The target is the ribonuclease VapC from the Terrabacteria group.

Target sequence: MRTPRRARTDGAEQALLDTSVVIDLAEIDRSLVPEGSAISAITLAELAIGPHAAVNAAERSRRQDTLQRAESAFVALPVDVAVARAYARLYVALPQPAPKPRGRRGFDLLIAATALAADLPLYTRNPRDFAGFEGLIEIVTV

Starting minibinder sequence: MSRRIRLELVYDNGDRIVLELDISDKELTVRVRSSDSLRSPEARRMAEALENVADYFREMRNR

Predicted structure:
């Protein structure tokens, strides 16, 4: 089992996509995104809340489509103890004293921790959200 | 219509942290549960991180 399969879960787990990439996937040049990319389970949770939080039926439908496409296209990596260890490494990399991560920042830190734990580059539309982590994870702007 | 998501961390020392979401058209419930006493500083830090994420998810509902 040292050699992963090359399908969506084996040979193309070359990137972790943050939520911004998943939402904008139809607008991104597909050649920029590795086949078989993964997402964090926490991104999947955010996408699953999306339809519930929608302000009208049209937006709810769009968010349901986004969720379904993400579920069919990507492997969801767990938030497990390996991620918790990576989270601690990223936390100490923040400028000190570090404010407690709140709101979106705390969510993004768990995304970054998932990428670090899996040793995957993190693909994002918003690289500034991950500033300071370049020594620990590869950040790719799409 | 309705969806349940569960993220669970189980440490070698028996510490356990769980984030649970119950999502439907009408309701969103977000819950973080952990062992009565988290013995590891790492586990305590992760429990705090998941509580922050739970708050973030709850605030999405209010918007």
């Amino acid at each position: 089992m040292r050699t992963p399969r090359r399908a969506r879960t084996d040979g193309a787990e070359q990137a972790l996509l943050d939520t911004s990439v998943v939402i904008d996937l139809a607008e991104i040049d597909r050649s920029l995104v590795p086949e078989g990319s993964a997402i964090s389970a926490i991104t999947l949770a955010e996408l699953a809340i999306g339809p519930h939080a929608a302000v009208n039926a049209a937006e709810r439908s769009r968010r349901q489509d986004t969720l379904q496409r993400a579920e069919s296209a990507f492997v969801a990596l767990p938030v497990d103890v390996a991620v918790a260890r990576a989270y601690a490494r990223l936390y100490v990399a923040l400028p000190q004293p570090a404010p407690k991560p709140r709101g979106r920042r705390g969510f993004d830190l768990l995304i970054a921790a998932t990428a670090l734990a899996a040793d995957l580059p993190l693909y994002t539309r918003n690289p500034r959200d991950f500033a300071g982590f370049e020594g620990l994870i590869e950040i790719v702007t799409v | 219509m309705s969806r349940r998501i569960r993220l669970e961390l189980v440490y070698d020392n028996g510490d356990r942290i769980v984030l649970e979401l119950d999502i439907s058209d009408k309701e969103l419930t977000v819950r973080v549960r952990s062992s009565d006493s988290l013995r590891s500083p790492e586990a305590r830090r992760m429990a705090e991180a998941l509580e922050n994420v739970a708050d973030y998810f709850r605030e999405m509902r209010n918007r």

All structures and effects on binding described here are computed, and none has been checked by experiment.

The first variant applies I23T+A49E to the starting design, which serves as the template. Binder Ile23 lies on a strand against target Ala48, Ile49 and His52, and binder Ala49, in the helix, meets target Tyr87. The pair is predicted to be very harmful. Thr23 loses target Ile49, while Glu49 hydrogen-bonds to target Tyr87 and reaches Pro101. Adding polarity at two nonpolar contacts probably costs more than the new bond returns.

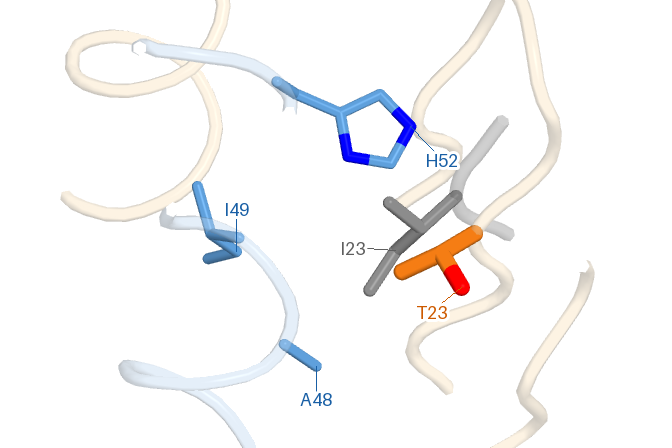
I23T beside target Ala48, Ile49 and His52, with the old side chain gray, the new one orange and target residues blue. These views use one predicted model apiece and draw its polar contacts as dashes; the description keeps to bonds found in a majority of the models.

L9R+Y11F alters the binder's first strand, where Leu9 covers target Val79, Asp80 and Val81, and Tyr11 rests on Val81. This variant is predicted to be strongly harmful. No reliable binding pose emerges, possibly because a charged arginine suits the valines poorly.

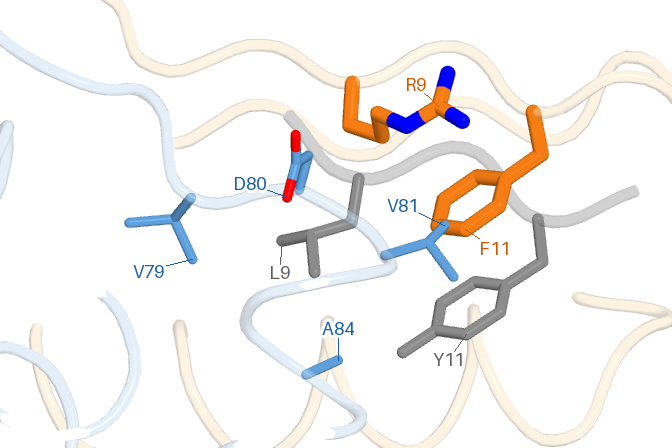
L9R and Y11F with target Val79, Asp80, Val81 and Ala84.

In E8Y+L28I+F57N, the binder replaces Glu8, which grazes target Val79; Leu28, which meets target Ile49 and His52; and Phe57, which sits among target Ile42, Ala45, Glu46, Ile49 and Phe107. The combination is predicted to be very harmful. Its placement becomes uncertain, plausibly because a small, polar asparagine cannot fill the ring's largely hydrophobic site.

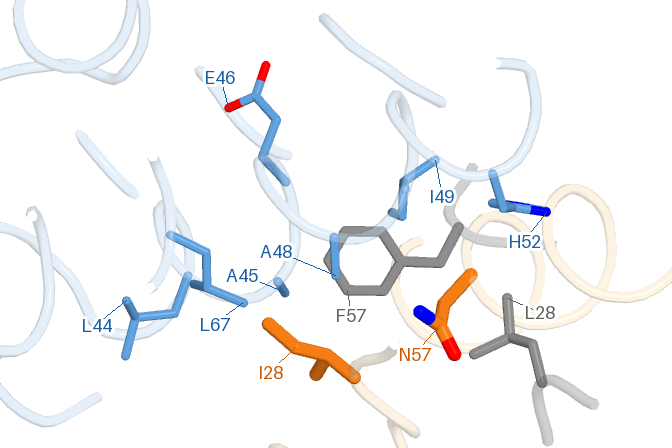
F57N and L28I near target Ala45, Glu46, Ile49 and His52.

Y11F+L21G changes binder Tyr11, on target Val81, and binder Leu21, which extends from the second strand to target Ile49. The result is predicted to be severely harmful. Phe11 keeps target Val81 and adds Ala84, but Gly21 makes no lasting contact, and binder Ile5, Ile23 and Leu28 each lose part of their packing. Glycine may loosen the sheet that supports them.

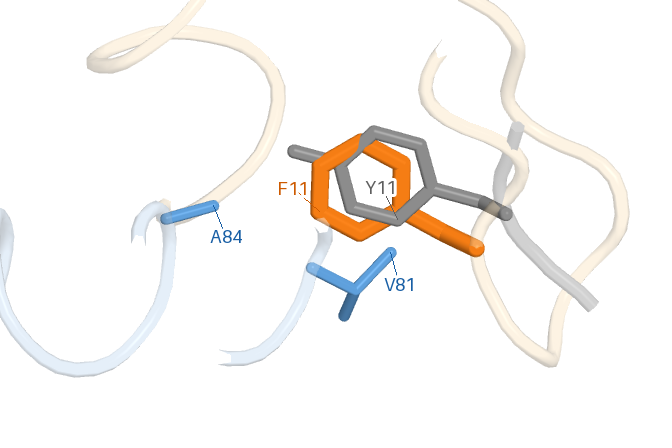
Y11F beside target Val81 and Ala84.

Y11I+N52Y pairs another edit over target Val81 with one at binder Asn52, which touches target Arg102 and hydrogen-bonds to the backbone of Pro101 and Gly103. These edits are predicted to be harmless, with no clear gain. Ile11 only brushes target Val81, and Tyr52 lies along target Lys100, Pro101 and Arg102. Packing against this loop may offset the lost hydrogen bonds.

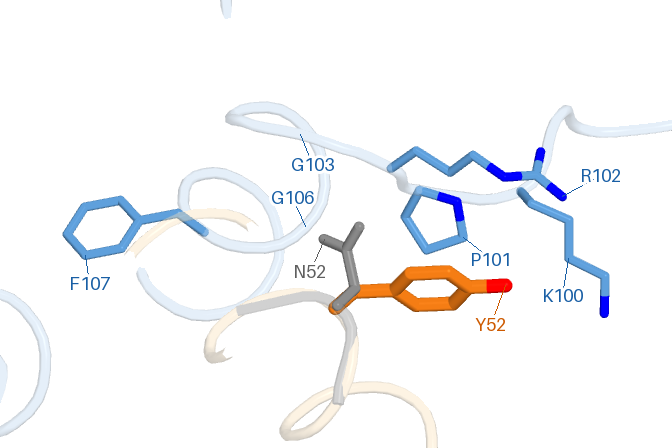
N52Y along target Lys100, Pro101, Arg102 and Gly103.

L19M+E27P+R45Y involves two binder strand residues, Leu19 and Glu27, in faint contact with target Ile42 and His52 respectively, and helical Arg45, against target Tyr87. Together the edits are predicted to be very harmful. Tyr45 spreads over target Tyr87, Ala88 and Tyr91, but Met19 and Pro27 hold no contact, and binder Ser24 loses its backbone hydrogen bond to target His52. Proline may distort the third strand.

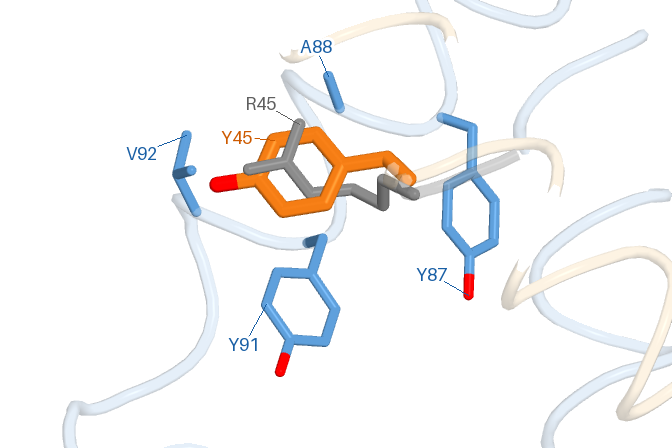
R45Y with target Tyr87, Ala88, Tyr91 and Val92.

Next comes S24N+E42R+R61Q. Binder Ser24 bonds through its backbone to target His52, which binder Arg61 skims, while binder Glu42 touches target Ala84 and Arg85 and hydrogen-bonds to the latter's backbone. The effect is predicted to be strongly harmful. Asn24 retains its bond, Gln61 loses contact, and Arg42 keeps only packing against target Arg85. Repulsion between the arginines is a likely contributor.

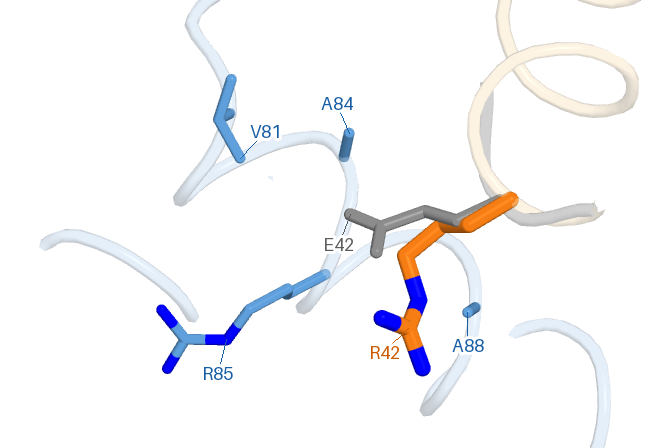
E42R near target Val81, Ala84, Arg85 and Ala88.

Y11F+E42K+R45N edits binder residues that face target Val81, the Ala84 and Arg85 pair, and Tyr87, respectively. This set is predicted to be very harmful. The model yields no dependable complex. Lys42 again brings positive charge toward target Arg85, and Asn45 may be too short to cover target Tyr87.

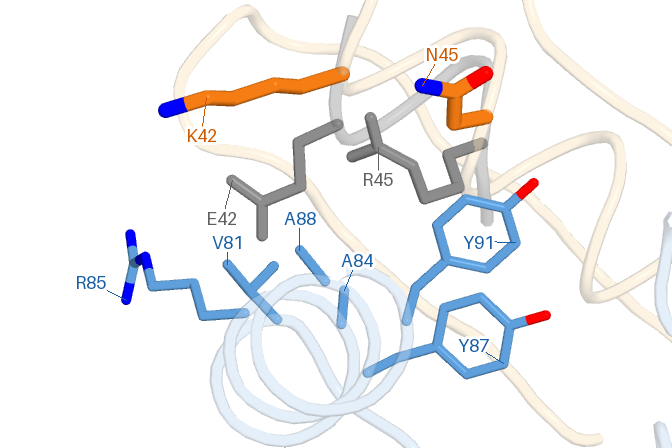
E42K and R45N near target Ala84, Arg85 and Tyr87, with the variant overlaid on the template's pose.

M46L+F57V concerns the binder helix, where Met46 contacts target Ala84, Tyr87 and Leu110, and Phe57 occupies the site between target Ile42, Ile49 and Phe107. The change is predicted to be severely harmful. The binder's position is left unresolved. Both replacements are hydrophobic, which suggests that size and shape also matter, with valine probably underfilling the ring's site.

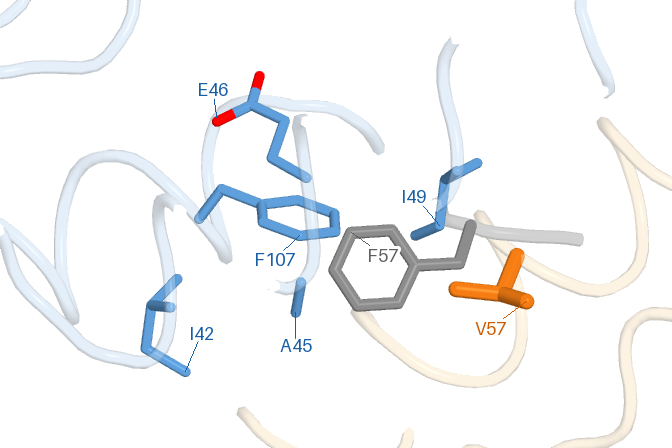
F57V among target Ile42, Ala45, Glu46, Ile49 and Phe107.

R3L+D25L replaces binder Arg3, which forms a salt bridge with target Glu71, and the binder loop residue Asp25, loosely adjacent to target His52 and Arg60. The variant is predicted to be very harmful. Leu3 only grazes target Ala48, Leu67 and Glu71, Leu25 skims His52, and binder Val53 and Phe57 lose target Ile42. The leucines may bury too little surface to suit this partly charged edge.

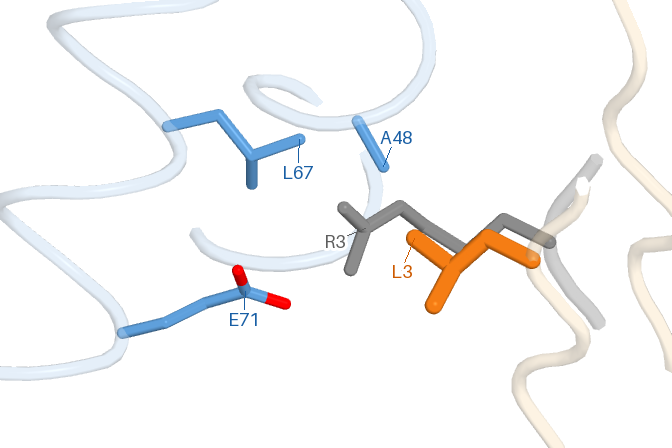
R3L beside target Ala48, Leu67 and Glu71.

Y11F+S40D+M60L changes binder Tyr11, on target Val81; Ser40, a loop residue without a stable contact; and Met60, against target Glu46 and Ile49. The combination is predicted to be helpful and becomes the template. Phe11 covers target Val81 and Ala84, Leu60 keeps only target Ile49, and Asp40 forms no persistent contact. Broader nonpolar packing by Phe11 may contribute, but Y11F also appears in harmful variants, and no edit is isolated here.

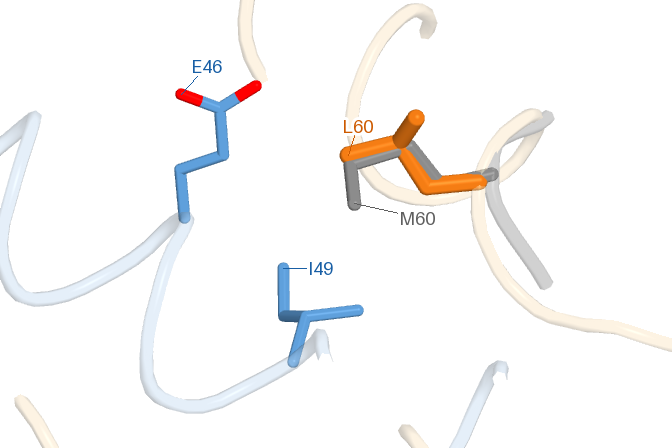
M60L beside target Glu46 and Ile49.

On this template, L21I+D36E+R45L alters binder Leu21, against target Ile49; Asp36, in a loop clear of the target; and Arg45, now across target Tyr87, Ala88 and Tyr91. The edits are predicted to be harmless but bring no advantage. Ile21 and Leu45 preserve those contacts, and Glu36 adds none. Position 45 appears to work through its hydrocarbon portion, which leucine can supply.

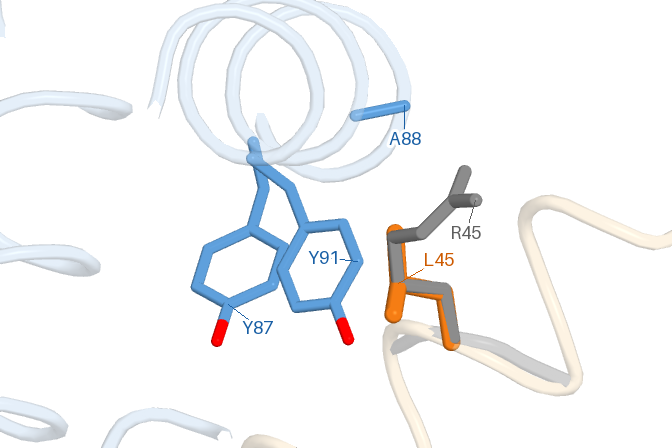
R45L against target Tyr87, Ala88 and Tyr91.

L9E+L21F substitutes the binder leucine over target Val79 and Asp80 and the one against target Ile49. It is predicted to be strongly harmful. No trustworthy pose is found. Glu9 would put charge beside a valine and an acid, and Phe21 may crowd the sheet.

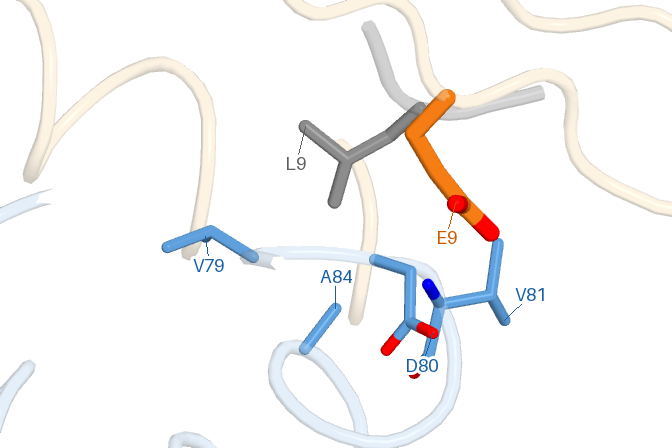
L9E near target Val79, Asp80, Val81 and Ala84, with the variant overlaid on the template's pose.

In N52E+L60M+R61V, the edited binder residues are Asn52, bonded to the backbone of target Pro101; Leu60, on target Ile49; and Arg61, without a regular partner. The net effect is predicted to be harmless, and the template stays. Glu52 touches target Arg102 and bonds to the Gly103 backbone, Met60 regains target Glu46, and Val61 meets target His52 and Ala53. Binder Glu48 loses its salt bridge to target Lys100, so gains and losses may cancel.

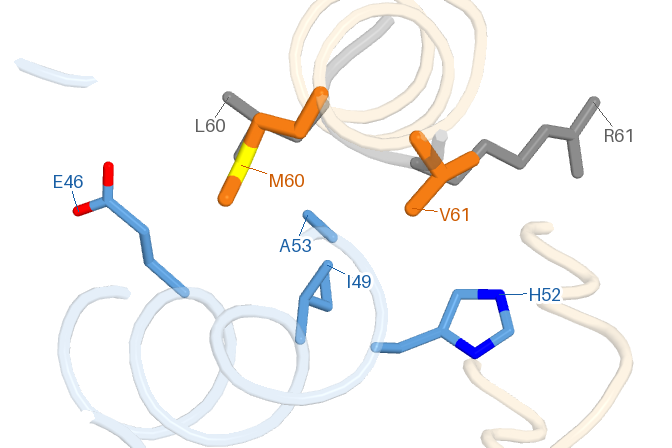
L60M and R61V with target Glu46, Ile49, His52 and Ala53.

R3E+R45L replaces the binder arginine paired with target Glu71 and the one lying over target Tyr87, Ala88 and Tyr91. This pair is predicted to be harmless, roughly matching the template. Leu45 keeps its contacts, while Glu3 merely brushes target Ala48 and Leu67. The salt bridge therefore seems dispensable here, perhaps offset by new hydrogen bonds from binder Asp25 and Arg61 to target His52.

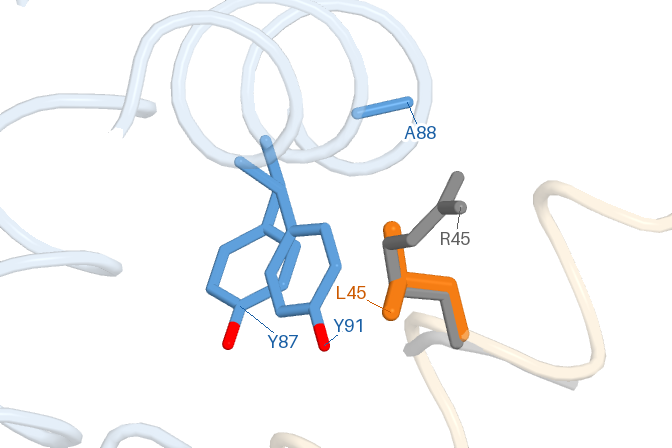
R45L with target Tyr87, Ala88 and Tyr91.

E8D+L9D+F57Y changes binder Glu8, which skims target Val79; Leu9, over target Val79 and Asp80; and Phe57, in its site around target Ile42 and Phe107. The outcome is predicted to be very harmful. The model cannot place the binder with any certainty. Asp9 may repel target Asp80, and the Tyr57 hydroxyl may not fit, but their effects cannot be separated.

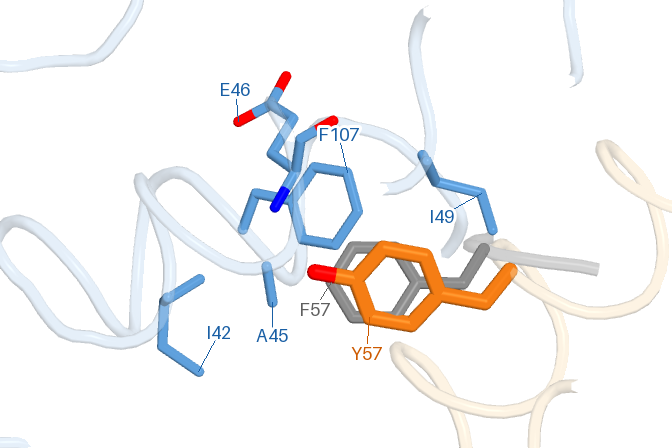
F57Y among target Ile42, Ala45, Glu46, Ile49 and Phe107.

L19Q+S35T+R45L edits binder Leu19, in marginal contact with target Ile42; Ser35, in a loop off the interface; and Arg45, on target Tyr87, Ala88 and Tyr91. These edits are predicted to be harmless, with no improvement. Gln19 and Thr35 make no stable contact, and Leu45 again covers the same patch, which likely explains the tolerance.

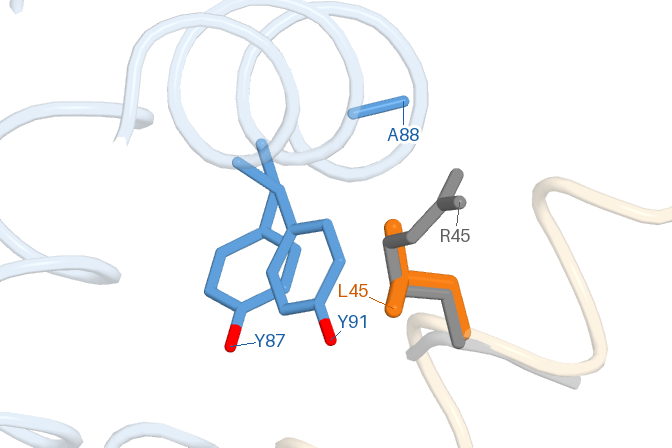
R45L over target Tyr87, Ala88 and Tyr91.

M46F+R61Y replaces binder Met46, against target Ala84, Tyr87 and Leu110, and binder Arg61, which has no consistent contact near the helix end. The pair is predicted to be helpful and is carried forward. Phe46 retains the methionine's partners and adds target Val79 and Val83, while Tyr61 settles against target Ile49 and His52. Binder Asp40 also gains a salt bridge to target Arg85. Fuller coverage of nonpolar surface is the likely reason, although neither ring is tested alone.

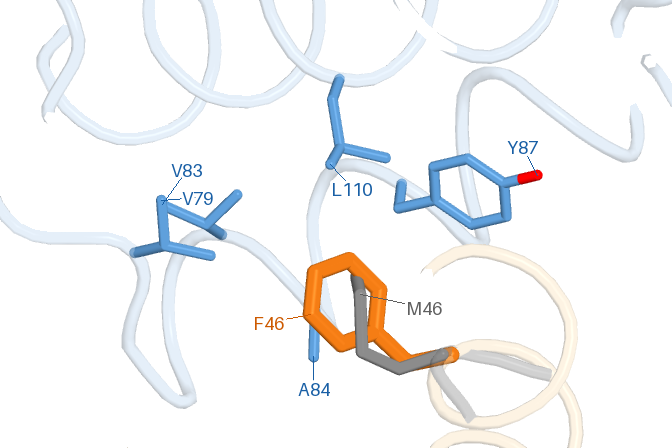
M46F among target Val79, Val83, Ala84, Tyr87 and Leu110.

The best design overall carries Y11F+S40D+M46F+M60L+R61Y. It is predicted to bind better than the starting design, with a confidently modeled interface.

Final sequence: MSRRIRLELVFDNGDRIVLELDISDKELTVRVRSSDSLRDPEARRFAEALENVADYFRELYNR

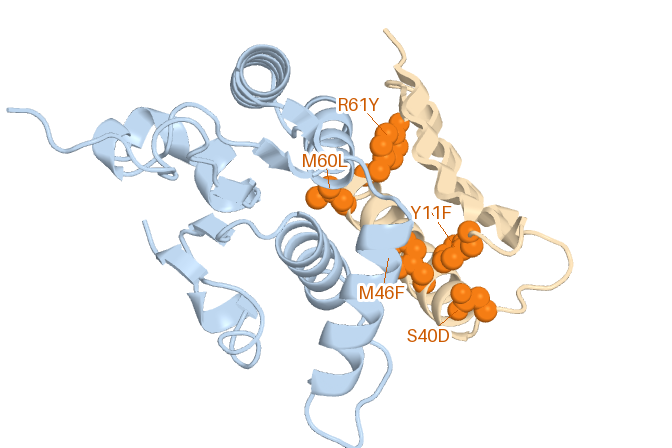
The final complex, with the target pale blue, the binder pale orange and side chains that differ from the start as orange spheres.

The predictions favor a binder that fills two largely hydrophobic regions of VapC, although each position is judged from combined edits. Around target Ile42, Ala45, Ile49 and Phe107, they favor Phe57, supported by nonpolar binder residues at 23, 53 and 60, with Tyr61 at the rim and Tyr56 hydrogen-bonded to target Glu46. From target Val79 to Tyr87 and Leu110, they favor binder Leu9, Phe11 and Phe46, with a small residue at 49. Acidic residues at binder positions 25, 40 and 42 complement target Arg60 and Arg85. Binder position 45 accepts arginine or leucine over the target's tyrosines, 21 accepts leucine or isoleucine, and 52 tolerates varied side chains. The changes to avoid, according to the models, are charge at binder position 9, positive charge at 42, replacement of Phe57, and glycine or proline in the strands.